The binder in this post covers a largely helical surface of a MarR family transcriptional regulator from Planctomycetia. Much of that surface is greasy, made of aromatic and aliphatic side chains, with arginines and lysines scattered around them.

Target sequence: MNKATFDEDSFMKIFGIADKIRQTVLHTSTSKKNIALFESMTHRQHKAMLAVLLLMEENPEGTNLKTLAERMSMTVPATSVLVESMVQNNIFLRVTSPRDRRAVCIKLSDFGMSNIENMRKRMNDYVRNLYLDVTDEDKAAFCKVINQLHEKLFPNPNHI

Starting binder: STREMLDWLDSLPPEERRMQTAILYVFLTFIAFIARENGNKKTFKTASDMAFAAFIEAGDDDD

Predicted starting complex, target first:
Amino acid sequence: MNKATFDEDSFMKIFGIADKIRQTVLHTSTSKKNIALFESMTHRQHKAMLAVLLLMEENPEGTNLKTLAERMSMTVPATSVLVESMVQNNIFLRVTSPRDRRAVCIKLSDFGMSNIENMRKRMNDYVRNLYLDVTDEDKAAFCKVINQLHEKLFPNPNHI
Amino acid sequence: STREMLDWLDSLPPEERRMQTAILYVFLTFIAFIARENGNKKTFKTASDMAFAAFIEAGDDDD
Repeated sequence: MNKATFDEDSFMKIFGIADKIRQTVLHTSTSKKNIALFESMTHRQHKAMLAVLLLMEENPEGTNLKTLAERMSMTVPATSVLVESMVQNNIFLRVTSPRDRRAVCIKLSDFGMSNIENMRKRMNDYVRNLYLDVTDEDKAAFCKVINQLHEKLFPNPNHI
Repeated sequence: STREMLDWLDSLPPEERRMQTAILYVFLTFIAFIARENGNKKTFKTASDMAFAAFIEAGDDDD
């Protein structure tokens, strides 16, 4: 019978899994210095780091305050306060644009980039160890489901 | 892409957004794991980047 696909217990397990992984990765200490910065940051500060990272993929020179505010769905004054806090903790830099001396760009510092990469590595390593006992058969079945869901959730760009 | 995923999540009502973010995070972490085991570096990078973005988005906004 087809009753054993996805029930309420399985649905609630997904929330529990996601939350547990996130809490463990955020609060796992490997050294005293590494745990102080990323773990002490607010969710809004984490989102700002991600927003600037992604904007720098489009424009390596950095972004401006208006663009960042739009990405964050925040007012320009509120974004300015957030950016200042991130500059004070050495995650962001304010730099003069190479193309317009009057323009100030916001970008990730080397320290900010290192913090993102360290956290990403911690997440990947924890997840890898979490999945070690999953069989090849279950991986193939799960991958098939994941691919179907991924195709539905992330529409392909049209390239013609 | 990571941007397309985030834009889609932002289009959802808040409770649905939270649910879809958790679903995406779990599935993307497993895709990244499989890609790493299989030596598929391009898929690993894509899934890992997207999983990290979902990880960040899943937090509570207390501020």

The binder is a 63-residue miniprotein. Its second helix lies against the target's Phe15, Ala18, Tyr131 and Phe142, while its third meets the target's Arg22, Leu50 and Met123 before ending in an acidic tail. Every structure and every effect on binding here is a computed prediction, with nothing measured. Substitutions always refer to the binder, and each mutant is built from, and compared with, the best design so far.

## Mutant 1: D63E

Problem: The binder's last residue, Asp63, hydrogen bonds to the target's Thr42. What does the longer acid of D63E do?

Solution: Predicted affinity is essentially unchanged, and the starting design stays. Glu63 forms a salt bridge with the target's Arg22 instead, while binder Asp60 loses its backbone hydrogen bond to target His43. The tail may simply be trading comparable contacts.

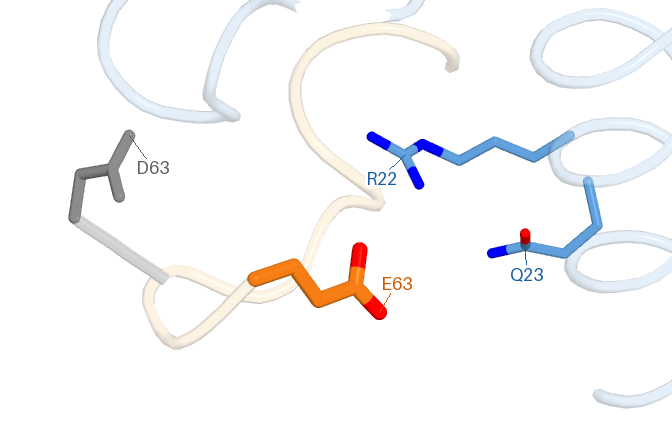
D63E near target Arg22 and Gln23, with the old binder laid onto the new pose, the old side chain gray, the new one orange and target residues blue. Throughout, dashed lines are the polar contacts of just the one model drawn; the text goes by what most predictions agree on, which may be fewer bonds.

## Mutant 2: R3G/A58G/D63G

Problem: Binder Arg3 pairs with the target's Glu58, Ala58 grazes its Arg22, and Asp63 bonds to its Thr42. What happens when all three become glycine?

Solution: Predicted affinity holds steady, and the substitutions are set aside. None of the glycines keeps a stable target contact, which suggests these interactions near the chain ends contribute little.

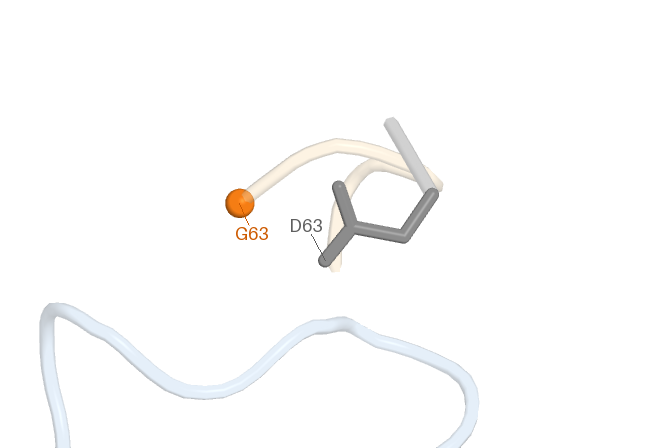
D63G, with the old binder laid onto the new pose and no target residue close enough to draw.

## Mutant 3: F55V

Problem: Phe55, on the binder's third helix, rests against the target's Arg22, Val25, Leu26, Met119 and Met123. How does a much smaller valine fare?

Solution: Predicted affinity increases, making this the best design so far. Val55 keeps only Arg22 and Val25, but its neighbors move in: binder Ala51 reaches target Met123, and binder Phe52 reaches target Val25. Binder Tyr25 also gains a hydrogen bond to the backbone of target Ala18. The ring may have kept the helix from settling closely.

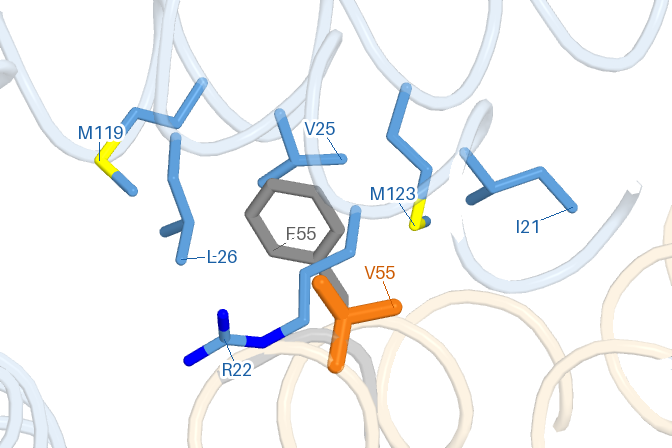
F55V among target Ile21, Arg22, Val25, Leu26, Met119 and Met123.

## Mutant 4: A58M

Problem: Ala58, just past the binder's third helix, now makes backbone hydrogen bonds with the target's Arg22 and His43. What does methionine do here?

Solution: Predicted affinity decreases, so alanine stays. Met58 keeps the bond to Arg22 but loses the one to His43. In this setting the longer side chain finds no steady packing, so it probably offers nothing in return.

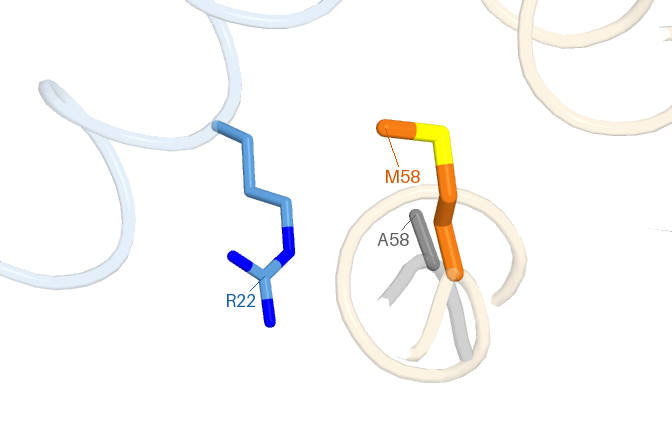
A58M beside target Arg22.

## Mutant 5: T29S

Problem: Thr29, in the binder's second helix, touches the target's Val127 and hydrogen bonds to its Tyr131. Does removing one methyl group matter?

Solution: Predicted affinity decreases sharply, and Thr29 stays. Ser29 keeps both interactions, so its own contacts do not explain the drop. Elsewhere, the contacts that binder Tyr25, Ala51 and Phe52 gained with F55V disappear. Perhaps the methyl helps set how the whole binder sits.

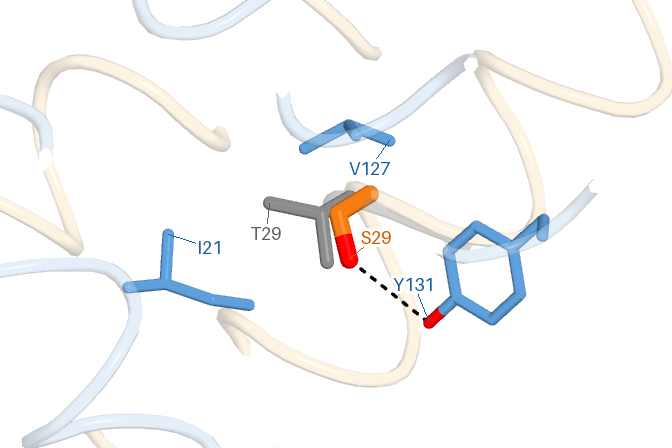
T29S with target Ile21, Val127 and Tyr131.

## Mutant 6: T2L/V55D/E57D

Problem: Binder Thr2 touches the target's Leu54, Val55 its Arg22 and Val25, and Glu57 its His43, Lys47 and Leu50. How does the interface take a leucine and two aspartates?

Solution: There is a large decrease in predicted affinity, and the mutant is dropped. Leu2 still touches Leu54, while Asp57 only brushes Lys47. Asp55 forms a salt bridge with Arg22 but leaves Val25. Putting a charge into a greasy patch is a plausible cost, though the three effects cannot be separated.

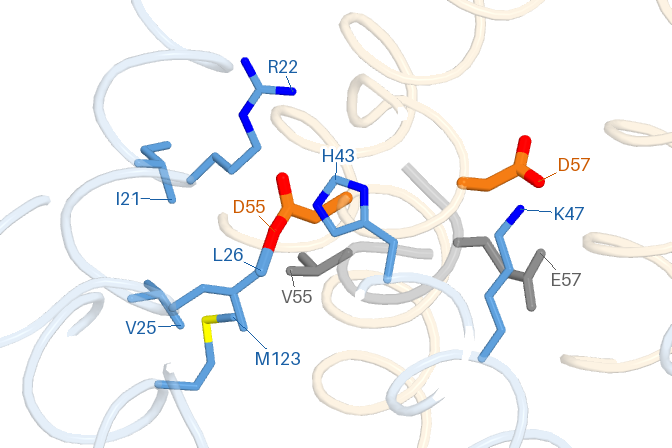
V55D and E57D near target Arg22, Val25, Leu26, His43 and Lys47.

## Mutant 7: R3D/L6I/D61T

Problem: Binder Arg3 sits by a like charge, the target's Arg71. Binder Leu6 skims target Leu50 and Leu54, and binder Asp61 pairs with target Lys47. What comes of changing all three?

Solution: Predicted affinity decreases, so none is kept. Asp3 makes a salt bridge with Arg71, Ile6 remains marginal, and Thr61 loses touch with the target. The lost tail salt bridge may outweigh the new one, or the branched isoleucine may suit the first helix less well.

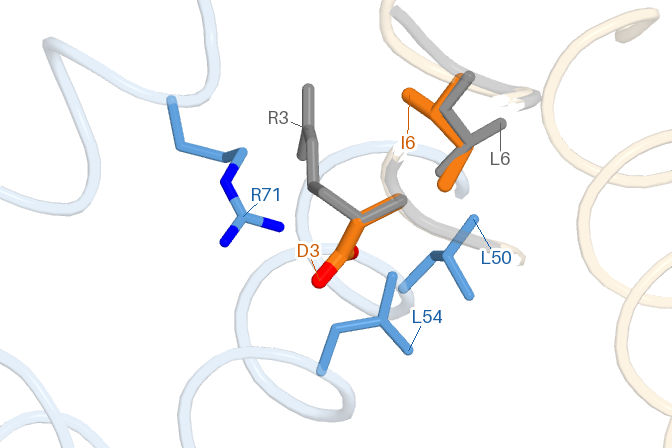
R3D and L6I with target Leu50, Leu54 and Arg71.

## Mutant 8: M19K/Y25I/F33Y

Problem: Along the binder's second helix, Met19 lies on the target's Phe11 and Phe15, Tyr25 on its Ala18 and Ile21, and Phe33 on its Arg128, Tyr131 and Lys139. How do lysine, isoleucine and tyrosine compare?

Solution: Predicted affinity increases, and all three are carried forward. Each keeps its predecessor's packing partners. Ile25 gives up the hydrogen bond to Ala18, while Tyr33 adds one to the backbone of Tyr131. A compact side chain at 25 or the hydroxyl at 33 could be helping, but neither is tested alone.

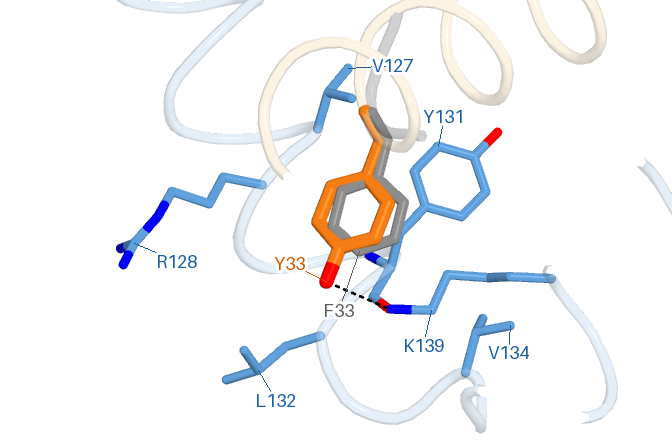
F33Y among target Val127, Arg128, Tyr131, Leu132, Val134 and Lys139.

## Mutant 9: K19E/T29S/V55F

Problem: Binder Lys19 touches the target's Phe11 and Phe15, Thr29 its Val127 and Tyr131, and Val55 its Arg22 and Val25. What follows from a charge reversal, a serine and the original phenylalanine?

Solution: Predicted affinity decreases, and the best design so far stands. Glu19 loses Phe11, and Ser29 loses the hydrogen bond to Tyr131. Phe55 reaches target Met123 again as binder Ala51 leaves it. The result agrees with the earlier single substitutions at 29 and 55.

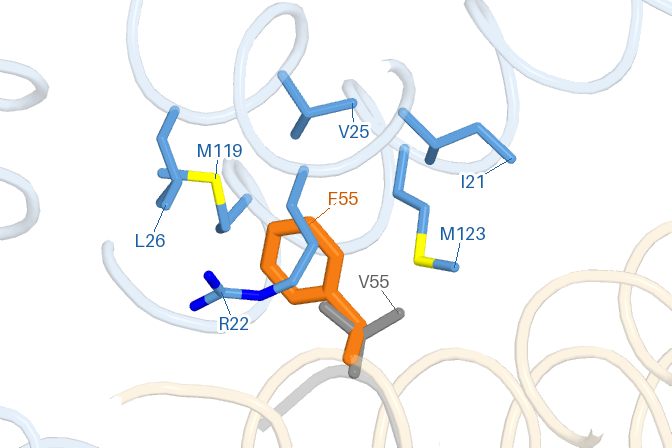
V55F among target Ile21, Arg22, Val25, Leu26, Met119 and Met123.

## Mutant 10: E57H

Problem: Glu57, at the end of the binder's third helix, forms a salt bridge with the target's Lys47. What happens with histidine?

Solution: Predicted affinity barely moves, and Glu57 stays. His57 makes only glancing contact with target Lys47 and Leu50. The salt bridge seems dispensable, perhaps because water competes for both charges.

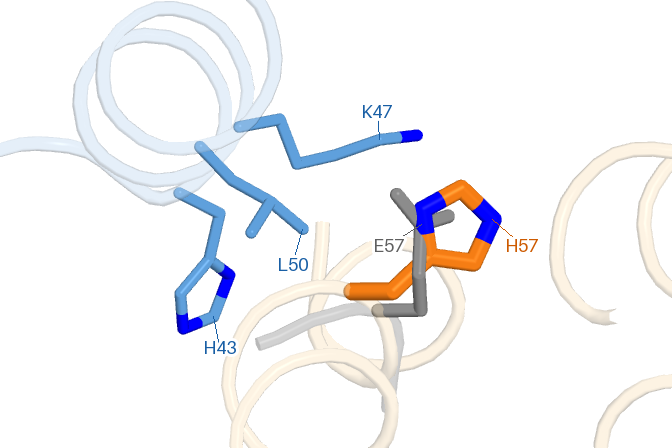
E57H near target His43, Lys47 and Leu50.

## Mutant 11: R36E/A54L/D62E

Problem: Binder Arg36 lies near another positive charge, the target's Arg128, while binder Ala54 and Asp62 have no steady partners. What does this trio change?

Solution: Predicted affinity stays level, and nothing is adopted. Glu36 forms a salt bridge with Arg128, while Leu54 and Glu62 remain unengaged. Binder Ile56 and Asp61 lose hydrogen bonds to target His43, which might offset any gain.

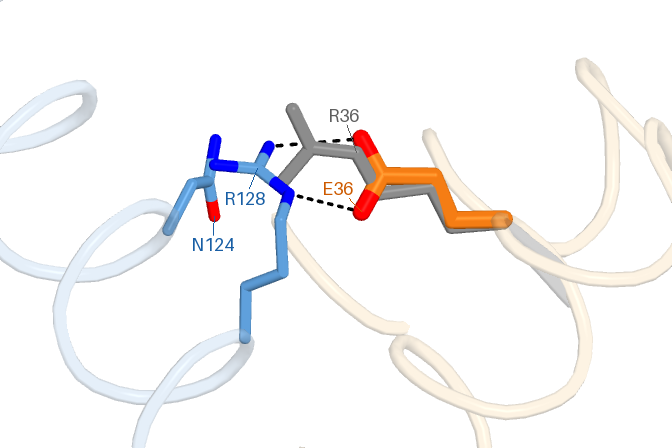
R36E with target Asn124 and Arg128.

## Mutant 12: R18K

Problem: Arg18, on the binder's second helix, leans on the target's Phe15. Does it matter which basic residue sits here?

Solution: No real change in affinity is predicted, so Arg18 remains. Lys18 hardly reaches the ring, suggesting that this contact carries little weight.

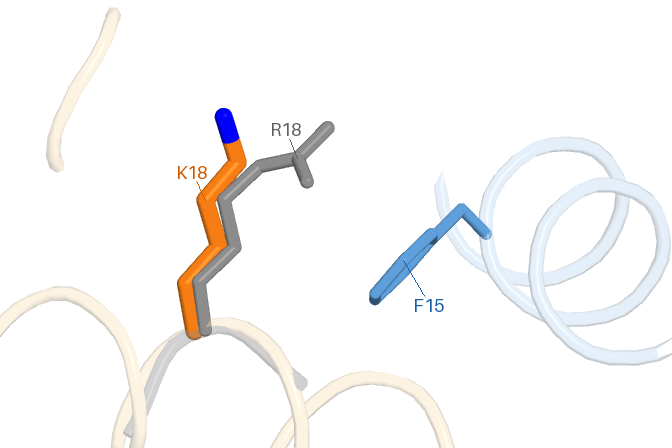
R18K beside target Phe15.

## Mutant 13: I25Y/V26L/F30V

Problem: Binder Ile25 touches the target's Ala18 and Ile21, and Val26 its Ile17, Ala18 and Tyr131. Binder Phe30 nestles among target Tyr131, Val134, Lys139 and Phe142. What if the first two grow and the third shrinks?

Solution: Predicted affinity decreases, and the mutant is discarded. Tyr25 regains its hydrogen bond to Ala18, but Leu26 shifts to target Ile14 and Val30 reaches only Tyr131. Binder Thr29 also loses its bond to Tyr131. An underfilled pocket at 30 is a likely contributor, though the other changes may share the blame.

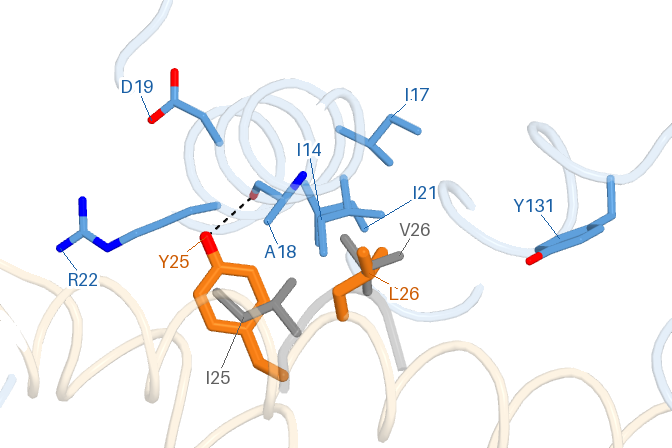
V26L and I25Y near target Ile14, Ile17, Ala18, Ile21 and Tyr131.

## Mutant 14: R18K/E57H/D62E

Problem: Binder Arg18 touches the target's Phe15, Glu57 pairs with its Lys47, and Asp62 has no steady partner. How do these previously tried substitutions behave together?

Solution: Predicted affinity is about the same, and the best design so far is retained. Lys18 grazes Phe15 and Glu62 stays free. His57 makes a backbone hydrogen bond with target His43 as binder Ile56 loses one, apparently an even exchange.

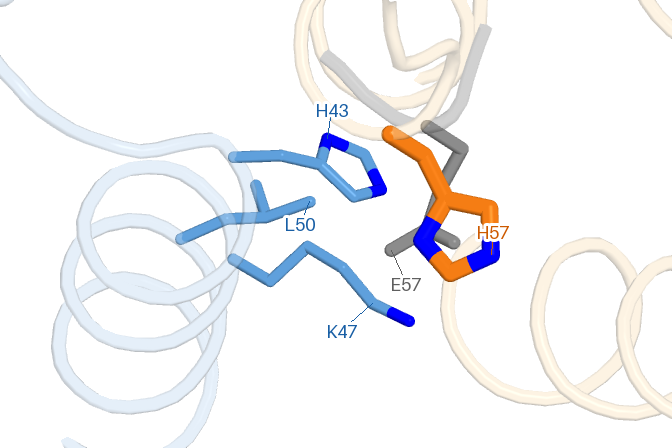
E57H with target His43, Lys47 and Leu50.

## Mutant 15: F27L/Y33F/E57F

Problem: Binder Phe27 meets the target's Phe142, Tyr33 bonds to the backbone of its Tyr131, and Glu57 pairs with its Lys47. What does this reshuffling of rings do?

Solution: Predicted affinity shows no clear shift, and none is kept. Leu27 still meets Phe142, and Phe57 lies against Lys47. Phe33 keeps its packing without the hydrogen bond, which weakens the case that the hydroxyl drove the gain in mutant 8.

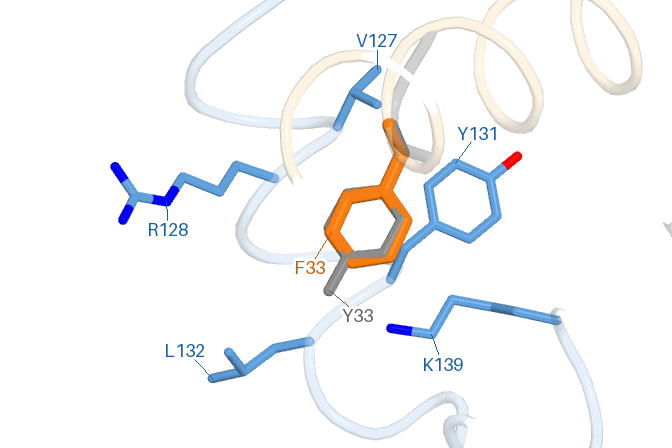
Y33F among target Val127, Arg128, Tyr131, Leu132 and Lys139.

## Mutant 16: K19E/R36E/D49Q

Problem: Binder Lys19 rests on the target's Phe11 and Phe15, Arg36 sits near its Arg128, and Asp49 pairs with its Arg120. How does the interface respond to rearranged charges?

Solution: Predicted affinity is little changed, so the design stays as it is. Glu19 touches both rings, probably through its carbon stem. Glu36 gains the salt bridge to Arg128 while Gln49 gives up the one to Arg120, and the two may cancel.

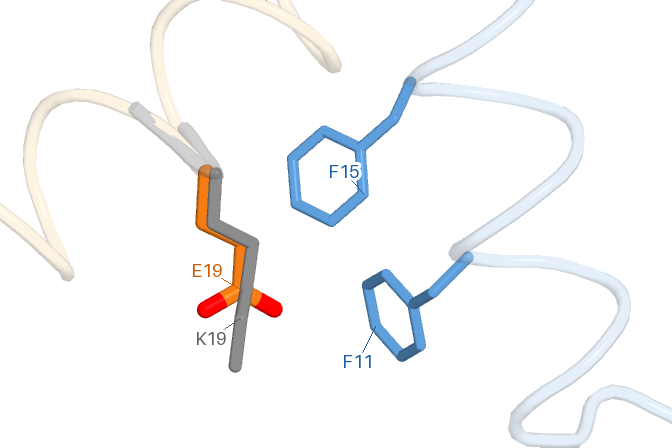
K19E with target Phe11 and Phe15.

## Mutant 17: I31A/R36E/A58M

Problem: Binder Ile31 touches the target's Phe142, Arg36 remains near its Arg128, and Ala58 skims its Arg22 and His43. What do alanine, glutamate and methionine do together?

Solution: Predicted affinity increases, giving a new best design so far. Ala31 makes no steady contact, Glu36 pairs with Arg128, and Met58 now lies across target Ala18, Asp19 and Arg22. A58M alone lowered predicted affinity on an earlier background, and mutants containing R36E were neutral. Context seems to matter, perhaps by letting the methionine find a seat, and no single substitution can claim the gain.

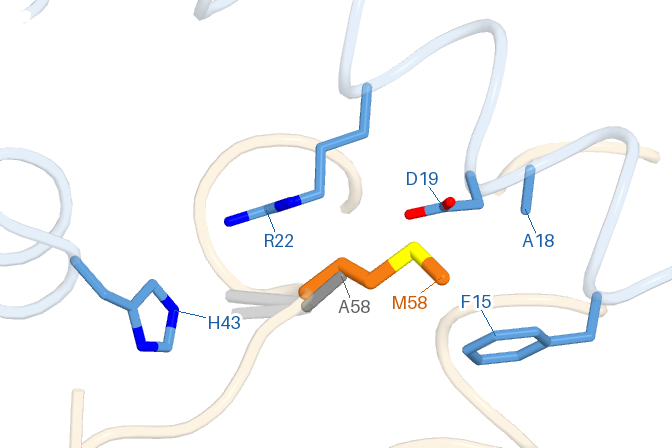
A58M among target Phe15, Ala18, Asp19, Arg22 and His43.

## Mutant 18: F27L/Y33H/D49E

Problem: Binder Phe27 touches the target's Phe142 and Ile146, Tyr33 its Arg128, Tyr131 and Lys139, and Asp49 pairs with its Arg120. What about two smaller side chains and a longer acid?

Solution: Predicted affinity stays about where it is, and the substitutions are not taken up. Leu27 keeps Phe142, while His33 keeps Tyr131 and hydrogen bonds to Lys139. Glu49 loses its salt bridge and approaches the target's Glu57. These positions appear fairly tolerant.

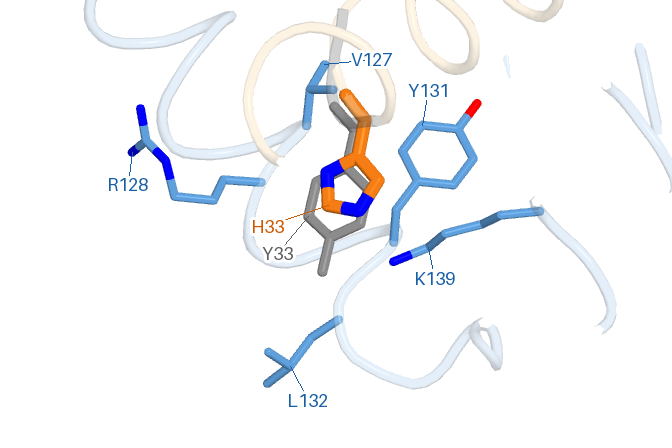
Y33H among target Val127, Arg128, Tyr131, Leu132 and Lys139.

## Mutant 19: D7E/F52A/I56N

Problem: Binder Asp7 has no steady partner. Binder Phe52 sits among the target's Val25, Ile116, Met119, Arg120 and Met123, and binder Ile56 against its His46, Lys47 and Leu50. How do glutamate, alanine and asparagine fare?

Solution: Predicted affinity decreases steeply, and the mutant is rejected. Glu7 stays free, Ala52 retains only Arg120 and Met123, and Asn56 makes just faint contacts. Lost hydrophobic packing along the third helix is the likely cause, though the shares of 52 and 56 are unknown.

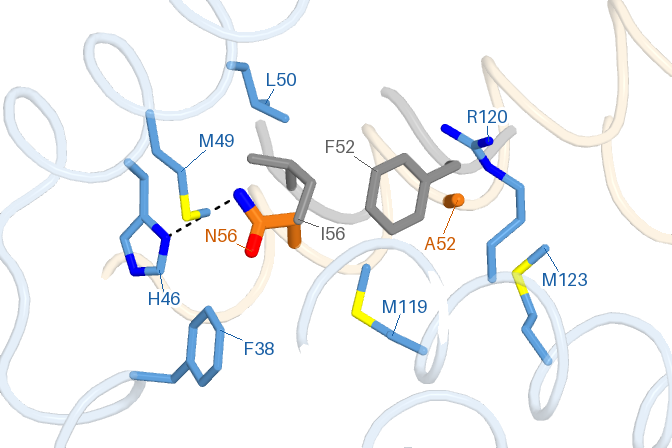
I56N and F52A among target Phe38, His46, Met49, Leu50, Met119, Arg120 and Met123.

## The resulting design

The best design overall is mutant 17, which combines F55V, M19K/Y25I/F33Y and I31A/R36E/A58M. Its predicted affinity is far higher than that of the starting design, and its interface is modelled with confidence.

Final binder: STREMLDWLDSLPPEERRKQTAILIVFLTFAAYIAEENGNKKTFKTASDMAFAAVIEMGDDDD

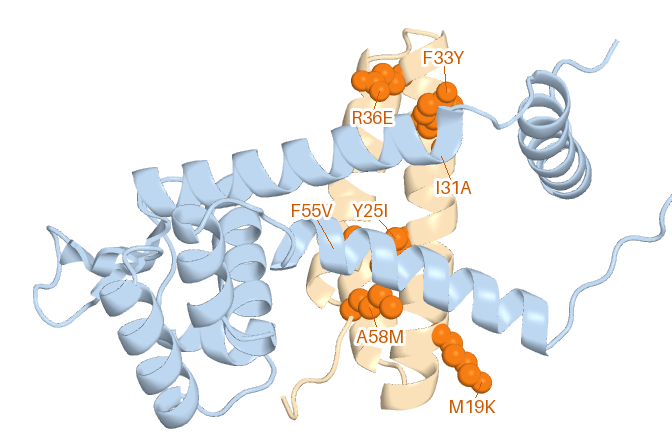
The final complex, with the target pale blue, the binder pale orange and side chains that differ from the start as orange spheres.

## What this target wants

The predictions favor closely fitted hydrophobic packing from two binder helices. On the second, they favor threonine at 29 against the target's Val127 and Tyr131. They also appear to favor a large ring at 30 by target Phe142, with compact isoleucine and valine at 25 and 26. On the third, they favor valine at 55 against target Arg22 and Val25, flanked by a ring at 52 near target Met119 and Met123 and a greasy side chain at 56 by target Leu50. Only the preferences at 29 and 55 rest on single substitutions.

Binder position 33 accepts several kinds of ring, and 27 takes phenylalanine or leucine. Glutamate at 36 complements the target's Arg128, and methionine at 58 can cover its Ala18, but they are favored only in combination, alongside alanine at 31. Salt bridges at the edges often come and go with little predicted effect.

The predictions argue against serine at 29, a bulky ring or an acid at 55, and small or polar replacements at 30, 52 and 56.